# Reading a nanobody interface with UPF0297 protein E5347_03480

The starting design is a 123-residue nanobody modelled against UPF0297 protein E5347_03480, from the Terrabacteria group. It sits across a patch of helices and loops, which it meets mainly through CDR2 and CDR3.

Target sequence (possibly one domain of the protein): MNNNLDQTMQFNLSINKGDLTKSILTDVYNALQEKGYNPVNQLVGYLISGDPSYITSYNGARALLRKLERDEILEEVIKSYLEIK

Starting design: DVQLVESGGGLVQPGGSLRLSCAASGFTISSYNMGWFRQAPGKEREFIGAIYVLLDRAFYAVSVKGRFTISRDNSKNTLYLQMNSLRPEDTAVYYCAATSPNKPPDEDDVDYWGQGTLVTVSS

All structures and outcomes here are computed predictions, and none comes from an experiment. Numbering runs sequentially along each chain, without an antibody scheme.

In CDR2, binder Tyr52 hydrogen-bonds to target Gln42, while binder Leu54, Leu55 and Phe59 lie along the target between Asn41 and Tyr54. CDR3 reaches target Tyr37, Ser53 and Arg62, often through its backbone. Binder Asn33 in CDR1 also bonds to Ser53, and framework residues Phe47 and Val62 rest on target Tyr37 and Asn38, respectively.

Each variant is built from, and compared with, the best design so far: the incumbent.

## Variant 1: Y52W

Binder Tyr52 bonds to target Gln42 and lies against Ser53 and Tyr54. With tryptophan here, computed binding goes down sharply, and no reliable pose emerges. The larger ring, which lacks the hydroxyl, may fit this site poorly.

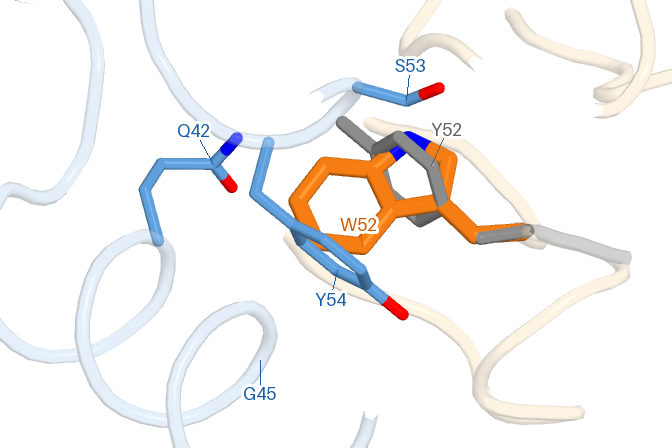
Y52W overlaid on the earlier pose, with the old side chain gray, the new one orange, and target Gln42, Ser53 and Tyr54 blue. Only one of the repeated predictions is pictured each time, with dashes for its possible hydrogen bonds; the text goes by what most predictions agree on, which may be fewer bonds.

## Variant 2: L55G, N102K and P104L

Binder Leu55 covers target Gly45, Ile48 and Ser49. In CDR3, the Asn102 backbone bonds to target Ser53 and Arg62, and binder Pro104 leans on that arginine. The variant scores far below the incumbent and cannot be placed with confidence. Lost helix packing or a looser CDR3 could be responsible, but the effects cannot be separated.

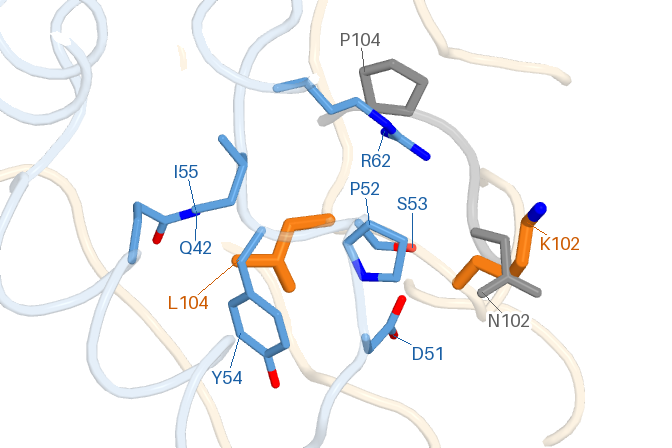
P104L and N102K on the earlier pose, near target Ser53, Tyr54 and Arg62.

## Variant 3: Y52F, K103R and V110A

Binder Tyr52 bonds to target Gln42, the binder's Lys103 backbone bonds to target Ser53, and binder Val110 makes no lasting contact. The modelled interaction gets much weaker, leaving the pose uncertain. Removal of the tyrosine hydroxyl is a plausible cause, though either CDR3 substitution could contribute.

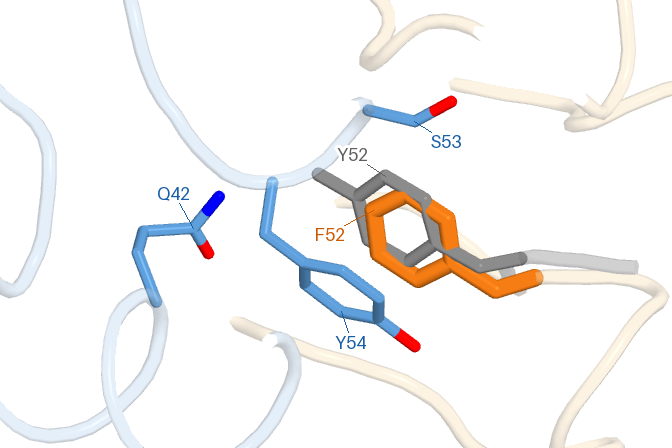
Y52F on the earlier pose, with target Gln42, Ser53 and Tyr54.

## Variant 4: L54Q

Binder Leu54 in CDR2 rests against target Ser49 and Asp51. Computed binding goes up, and L54Q is carried forward. Glutamine touches the same residues, so its polar amide probably suits a hydroxyl and a carboxylate better than leucine's hydrocarbon does.

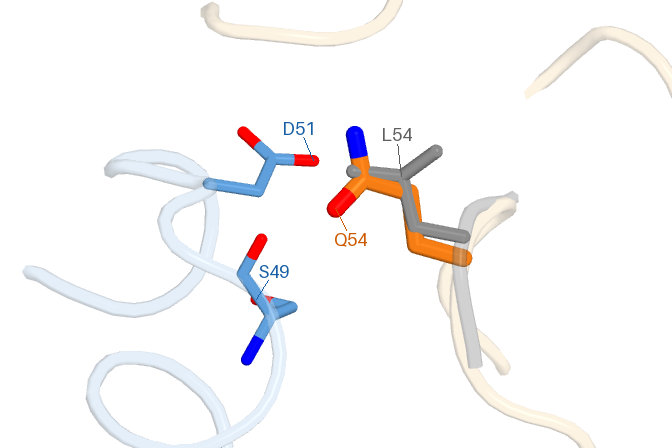
L54Q beside target Ser49 and Asp51.

## Variant 5: Y52I, F59I and D106E

Binder Tyr52 and Phe59 both touch target Tyr54, while binder Asp106 bonds to target Tyr37, Thr56 and the Ser57 backbone. Together the substitutions are predicted to be very harmful, and no dependable pose results. Isoleucines may replace flat rings poorly, and the longer glutamate may overshoot aspartate's partners.

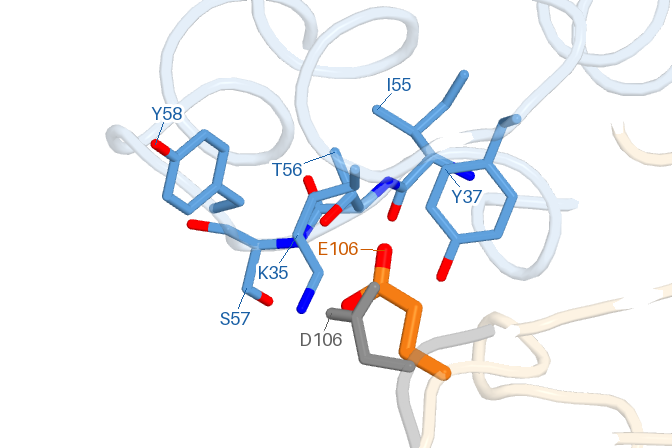
D106E on the earlier pose, near target Tyr37, Thr56 and Ser57.

## Variant 6: R57Q

Binder Arg57 in CDR2 only grazes target Val44 and Ile48. Computed binding stays about level, so the incumbent remains. Glutamine makes no persistent contact, which suggests that arginine's charge and reach add little here.

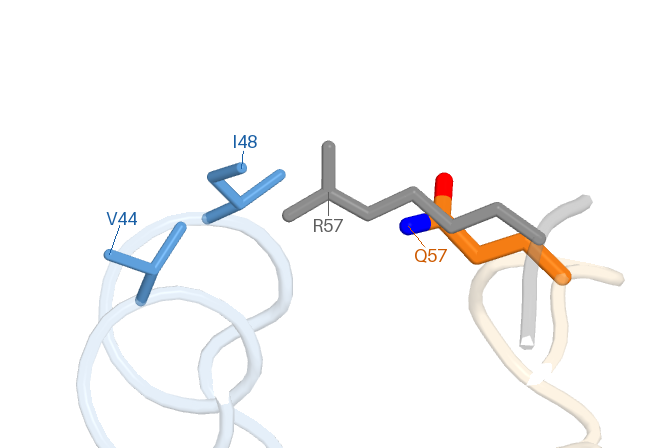
R57Q with target Val44 and Ile48.

## Variant 7: Y52L, F59N and P104D

The binder's Tyr52 and Phe59 rings meet target Tyr54, and its Pro104 meets target Arg62. Computed binding drops steeply, with no trustworthy pose. Aspartate could in principle pair with Arg62, but any such gain seems outweighed by losing the aromatic rings, the proline, or both.

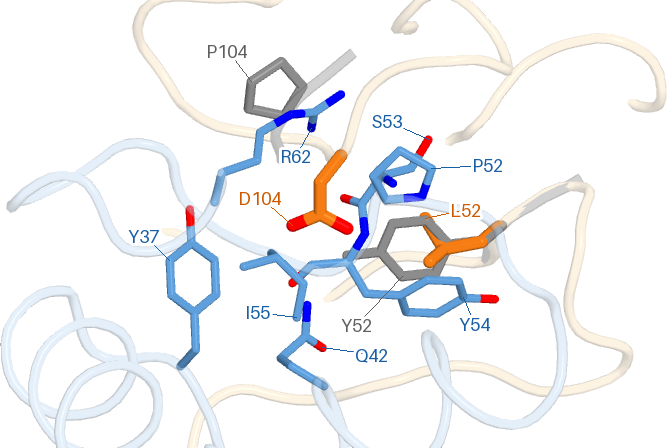
P104D and Y52L on the earlier pose, near target Gln42, Tyr54 and Arg62.

## Variant 8: R57H

Histidine replaces binder Arg57, which brushes target Val44 and Ile48. This variant scores below the incumbent. Like glutamine, histidine forms no stable contact, so the contacts do not explain why the two fare differently.

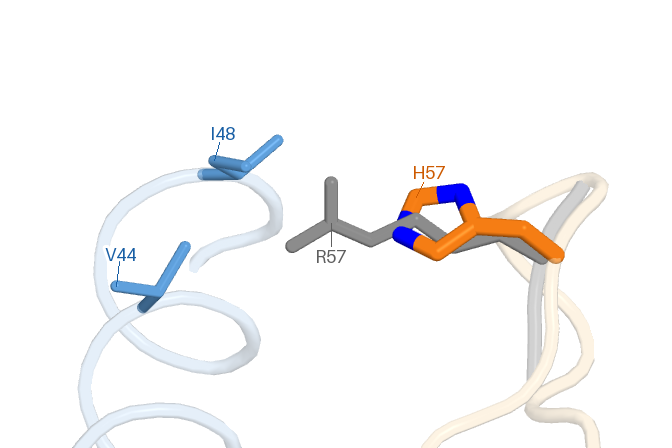
R57H with target Val44 and Ile48.

## Variant 9: P105F

Binder Pro105 in CDR3 nestles among target Tyr37, Ser53, Tyr54, Ile55 and Thr56, with its backbone bonded to Tyr37. The modelled interaction gets stronger, and P105F joins L54Q in the incumbent.

Phe105 keeps the Tyr37 bond and gains a backbone-to-backbone hydrogen bond with target Ser53, although proline's packing is not retained. Proline has no backbone NH, so the benefit may come from supplying that donor or relaxing the loop, more than from the new ring. Elsewhere, binder Gln54 gains a bond to target Asp51, and binder Leu55 loses contact with target Ser49.

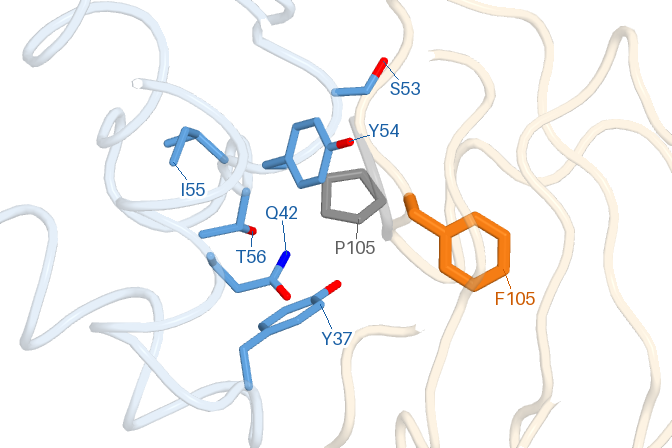
P105F among target Tyr37, Ser53, Tyr54, Ile55 and Thr56.

## Variant 10: N33A

Binder Asn33 hydrogen-bonds to target Ser53. Trimming it to alanine is predicted to be harmful. A methyl group cannot make that bond, and the position loses its contact, which likely explains the decline. The bond from binder Gln54 to target Asp51 also goes, while binder Leu55 regains target Ser49.

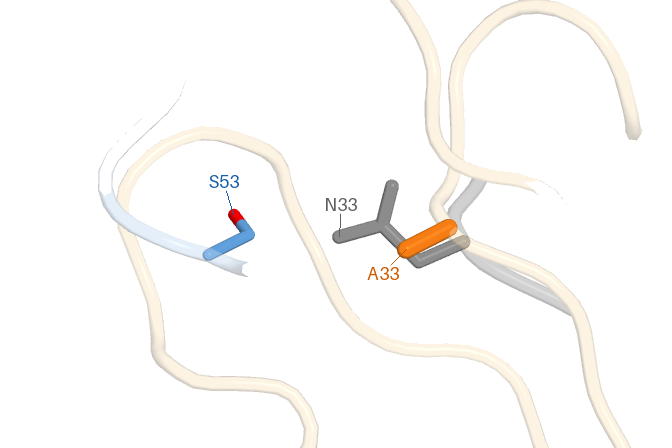
N33A beside target Ser53.

## Variant 11: Y52W, Q54A and R57Q

Within CDR2, Tyr52 bonds to target Gln42, Gln54 bonds to target Asp51 and Tyr54, and Arg57 skims target Val44 and Ile48. Computed binding goes down.

Trp52 packs against target Gln42, Ser53 and Tyr54 and bonds to Ser53 instead of Gln42, while binder Lys103 loses its backbone bond to Ser53. Ala54 keeps only packing against Asp51, and binder Leu55 regains Ser49. The rearranged hydrogen bonds may be the cost, though no substitution is isolated here.

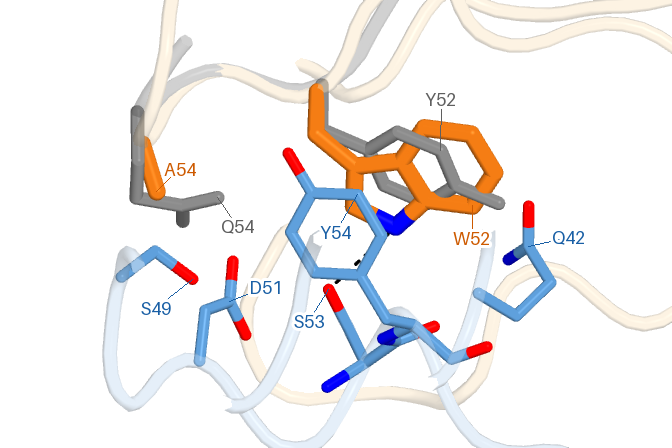
Y52W and Q54A with target Gln42, Asp51, Ser53 and Tyr54.

## Variant 12: F59L

Binder Phe59 lies over target Asn41, Gly45 and Tyr54. With leucine, the modelled interaction gets weaker. Leu59 touches Gln42 in place of Gly45, and binder Gln54 loses its bond to target Asp51. In this version of CDR2, a flat ring may better cover the helix surface that glycine leaves open.

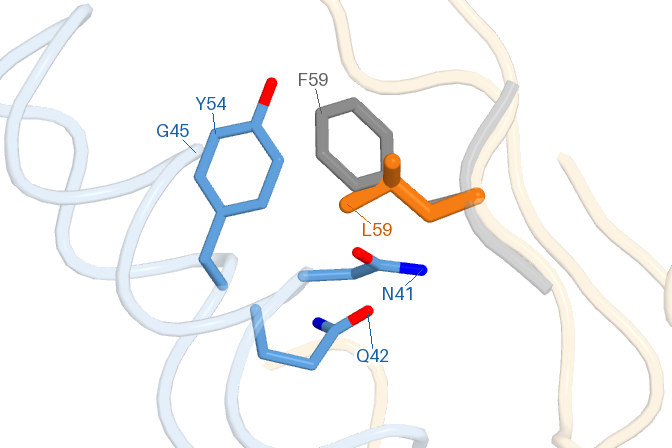
F59L with target Asn41, Gln42, Gly45 and Tyr54.

## Variant 13: Y52R

Arginine takes the place of binder Tyr52 among target Gln42, Ser53 and Tyr54. The result scores far below the incumbent and has no convincing pose. A flexible, charged chain probably cannot reproduce the ring's fit against these neutral residues.

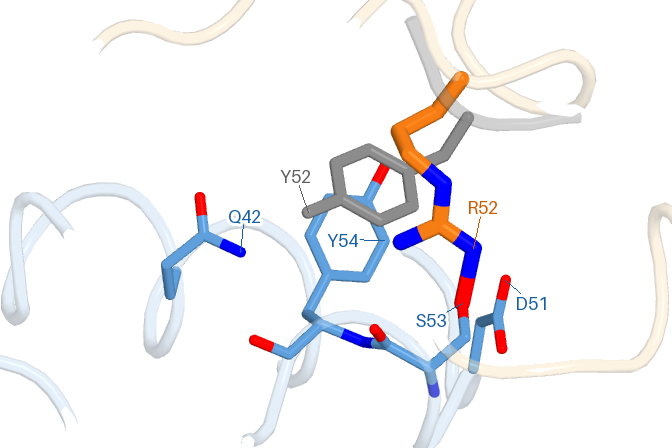
Y52R with target Gln42, Asp51, Ser53 and Tyr54.

## Variant 14: Y52W

Binder Tyr52, bonded to target Gln42, again becomes tryptophan, now with Gln54 and Phe105 present in the binder. Computed binding goes down by a large margin.

This time there is a pose, in which Trp52 bonds to the side chain and backbone of target Ser53 and binder Leu55 regains Ser49. However, the Gln42 bond is lost, as are those from binder Lys103 to Ser53 and binder Gln54 to Asp51. The bulky ring appears to make its contacts at its neighbours' expense.

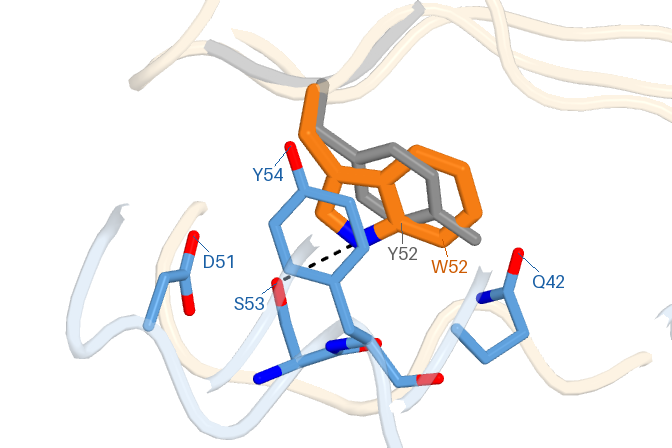
Y52W with target Gln42, Asp51, Ser53 and Tyr54.

## Variant 15: Q54N, F59R and K103Y

Binder Gln54 bonds to target Asp51 and Tyr54, binder Phe59 covers the helix at target Gly45, and the binder's Lys103 backbone holds target Ser53. The combination is predicted to be strongly harmful, and its placement is unresolved. Burying arginine's charge against the helix is one possible cause, but the other substitutions may share the blame.

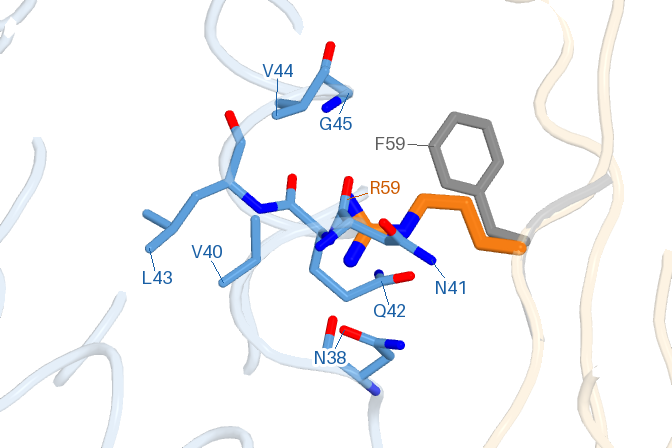
F59R on the earlier pose, near target Asn41, Gln42 and Gly45.

## Variant 16: Y52W, Q54A and F59L

Binder Tyr52, Gln54 and Phe59 all contact target Tyr54, and reach target Gln42, Asp51 and Gly45, respectively. The variant scores about level with the incumbent, which stays.

Trp52 again bonds to target Ser53 as binder Lys103 lets go of it. Ala54 touches target Asp51, Leu59 meets target Asn41, Gln42 and Tyr54, and binder Leu55 regains Ser49. Y52W and F59L are each predicted to be harmful alone, so the smaller side chains at 54 and 59 may together help CDR2 accommodate tryptophan.

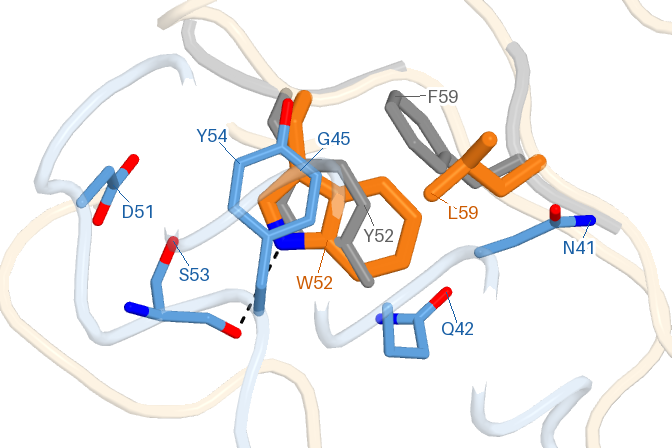
Y52W and F59L with target Asn41, Gln42, Ser53 and Tyr54.

## Variant 17: Q54A, R57Q and F59L

Binder Gln54 contacts target Ser49, Asp51 and Tyr54, binder Arg57 lightly meets target Val44 and Ile48, and binder Phe59 covers target Asn41, Gly45 and Tyr54. Computed binding goes up, and all three substitutions are kept.

Ala54 rests on Asp51 and makes a backbone hydrogen bond to target Tyr54. Gln57 has no lasting contact, Leu59 trades Gly45 for Gln42, and binder Leu55 recovers Ser49. A slimmer CDR2 may settle better around the retained Tyr52. Q54A is present both times F59L is tolerated, but it is never tested alone, so the credit belongs to the combination.

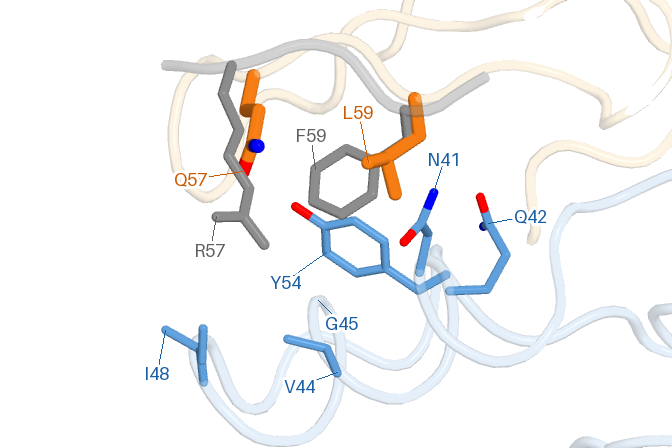
F59L and R57Q with target Asn41, Gln42, Val44, Ile48 and Tyr54.

## The final design

Variant 17 is the best overall, carrying L54A, R57Q, F59L and P105F relative to the start. Its computed binding is far above that of the starting design, and its interface is predicted with confidence.

Final sequence: DVQLVESGGGLVQPGGSLRLSCAASGFTISSYNMGWFRQAPGKEREFIGAIYVALDQALYAVSVKGRFTISRDNSKNTLYLQMNSLRPEDTAVYYCAATSPNKPFDEDDVDYWGQGTLVTVSS

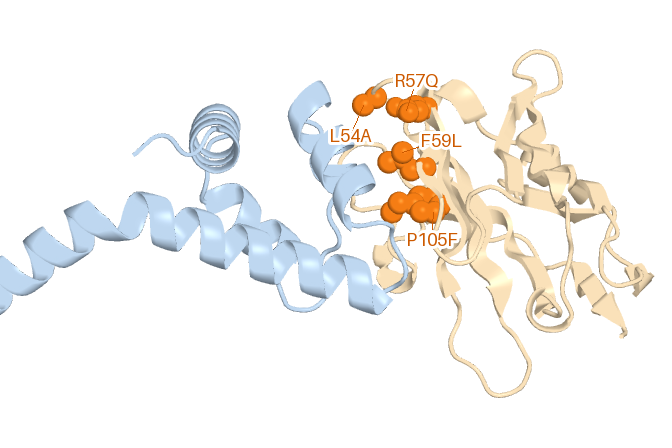
The final complex, with the target pale blue, the binder pale orange, and side chains that differ from the start as orange spheres.

## What this target wants from a binder

The predictions favor a binder that surrounds target Ser53 and Tyr54 with hydrogen bonds and close packing. On the binder, that means tyrosine at 52, which also bonds to target Gln42, asparagine at 33, and a CDR3 backbone free to bond with Ser53. Phenylalanine is preferred over proline at 105, possibly for its backbone. Binder Leu55 against target Ile48, and binder Asp106 bonded to target Tyr37, Thr56 and Ser57, persist in the final interface, though neither is tested alone.

At binder position 54, the predictions favor glutamine over leucine beside target Asp51, and favor alanine further when it comes with Gln57 and Leu59. Position 59 appears to need a hydrophobic side chain, with leucine helpful only as part of that combination. Position 57 tolerates glutamine.

The predictions argue against removing the Asn33 amide, placing histidine at 57, or making F59L alone. Above all, they argue against replacing Tyr52: no variant lacking it scores above its incumbent, and most fall far below.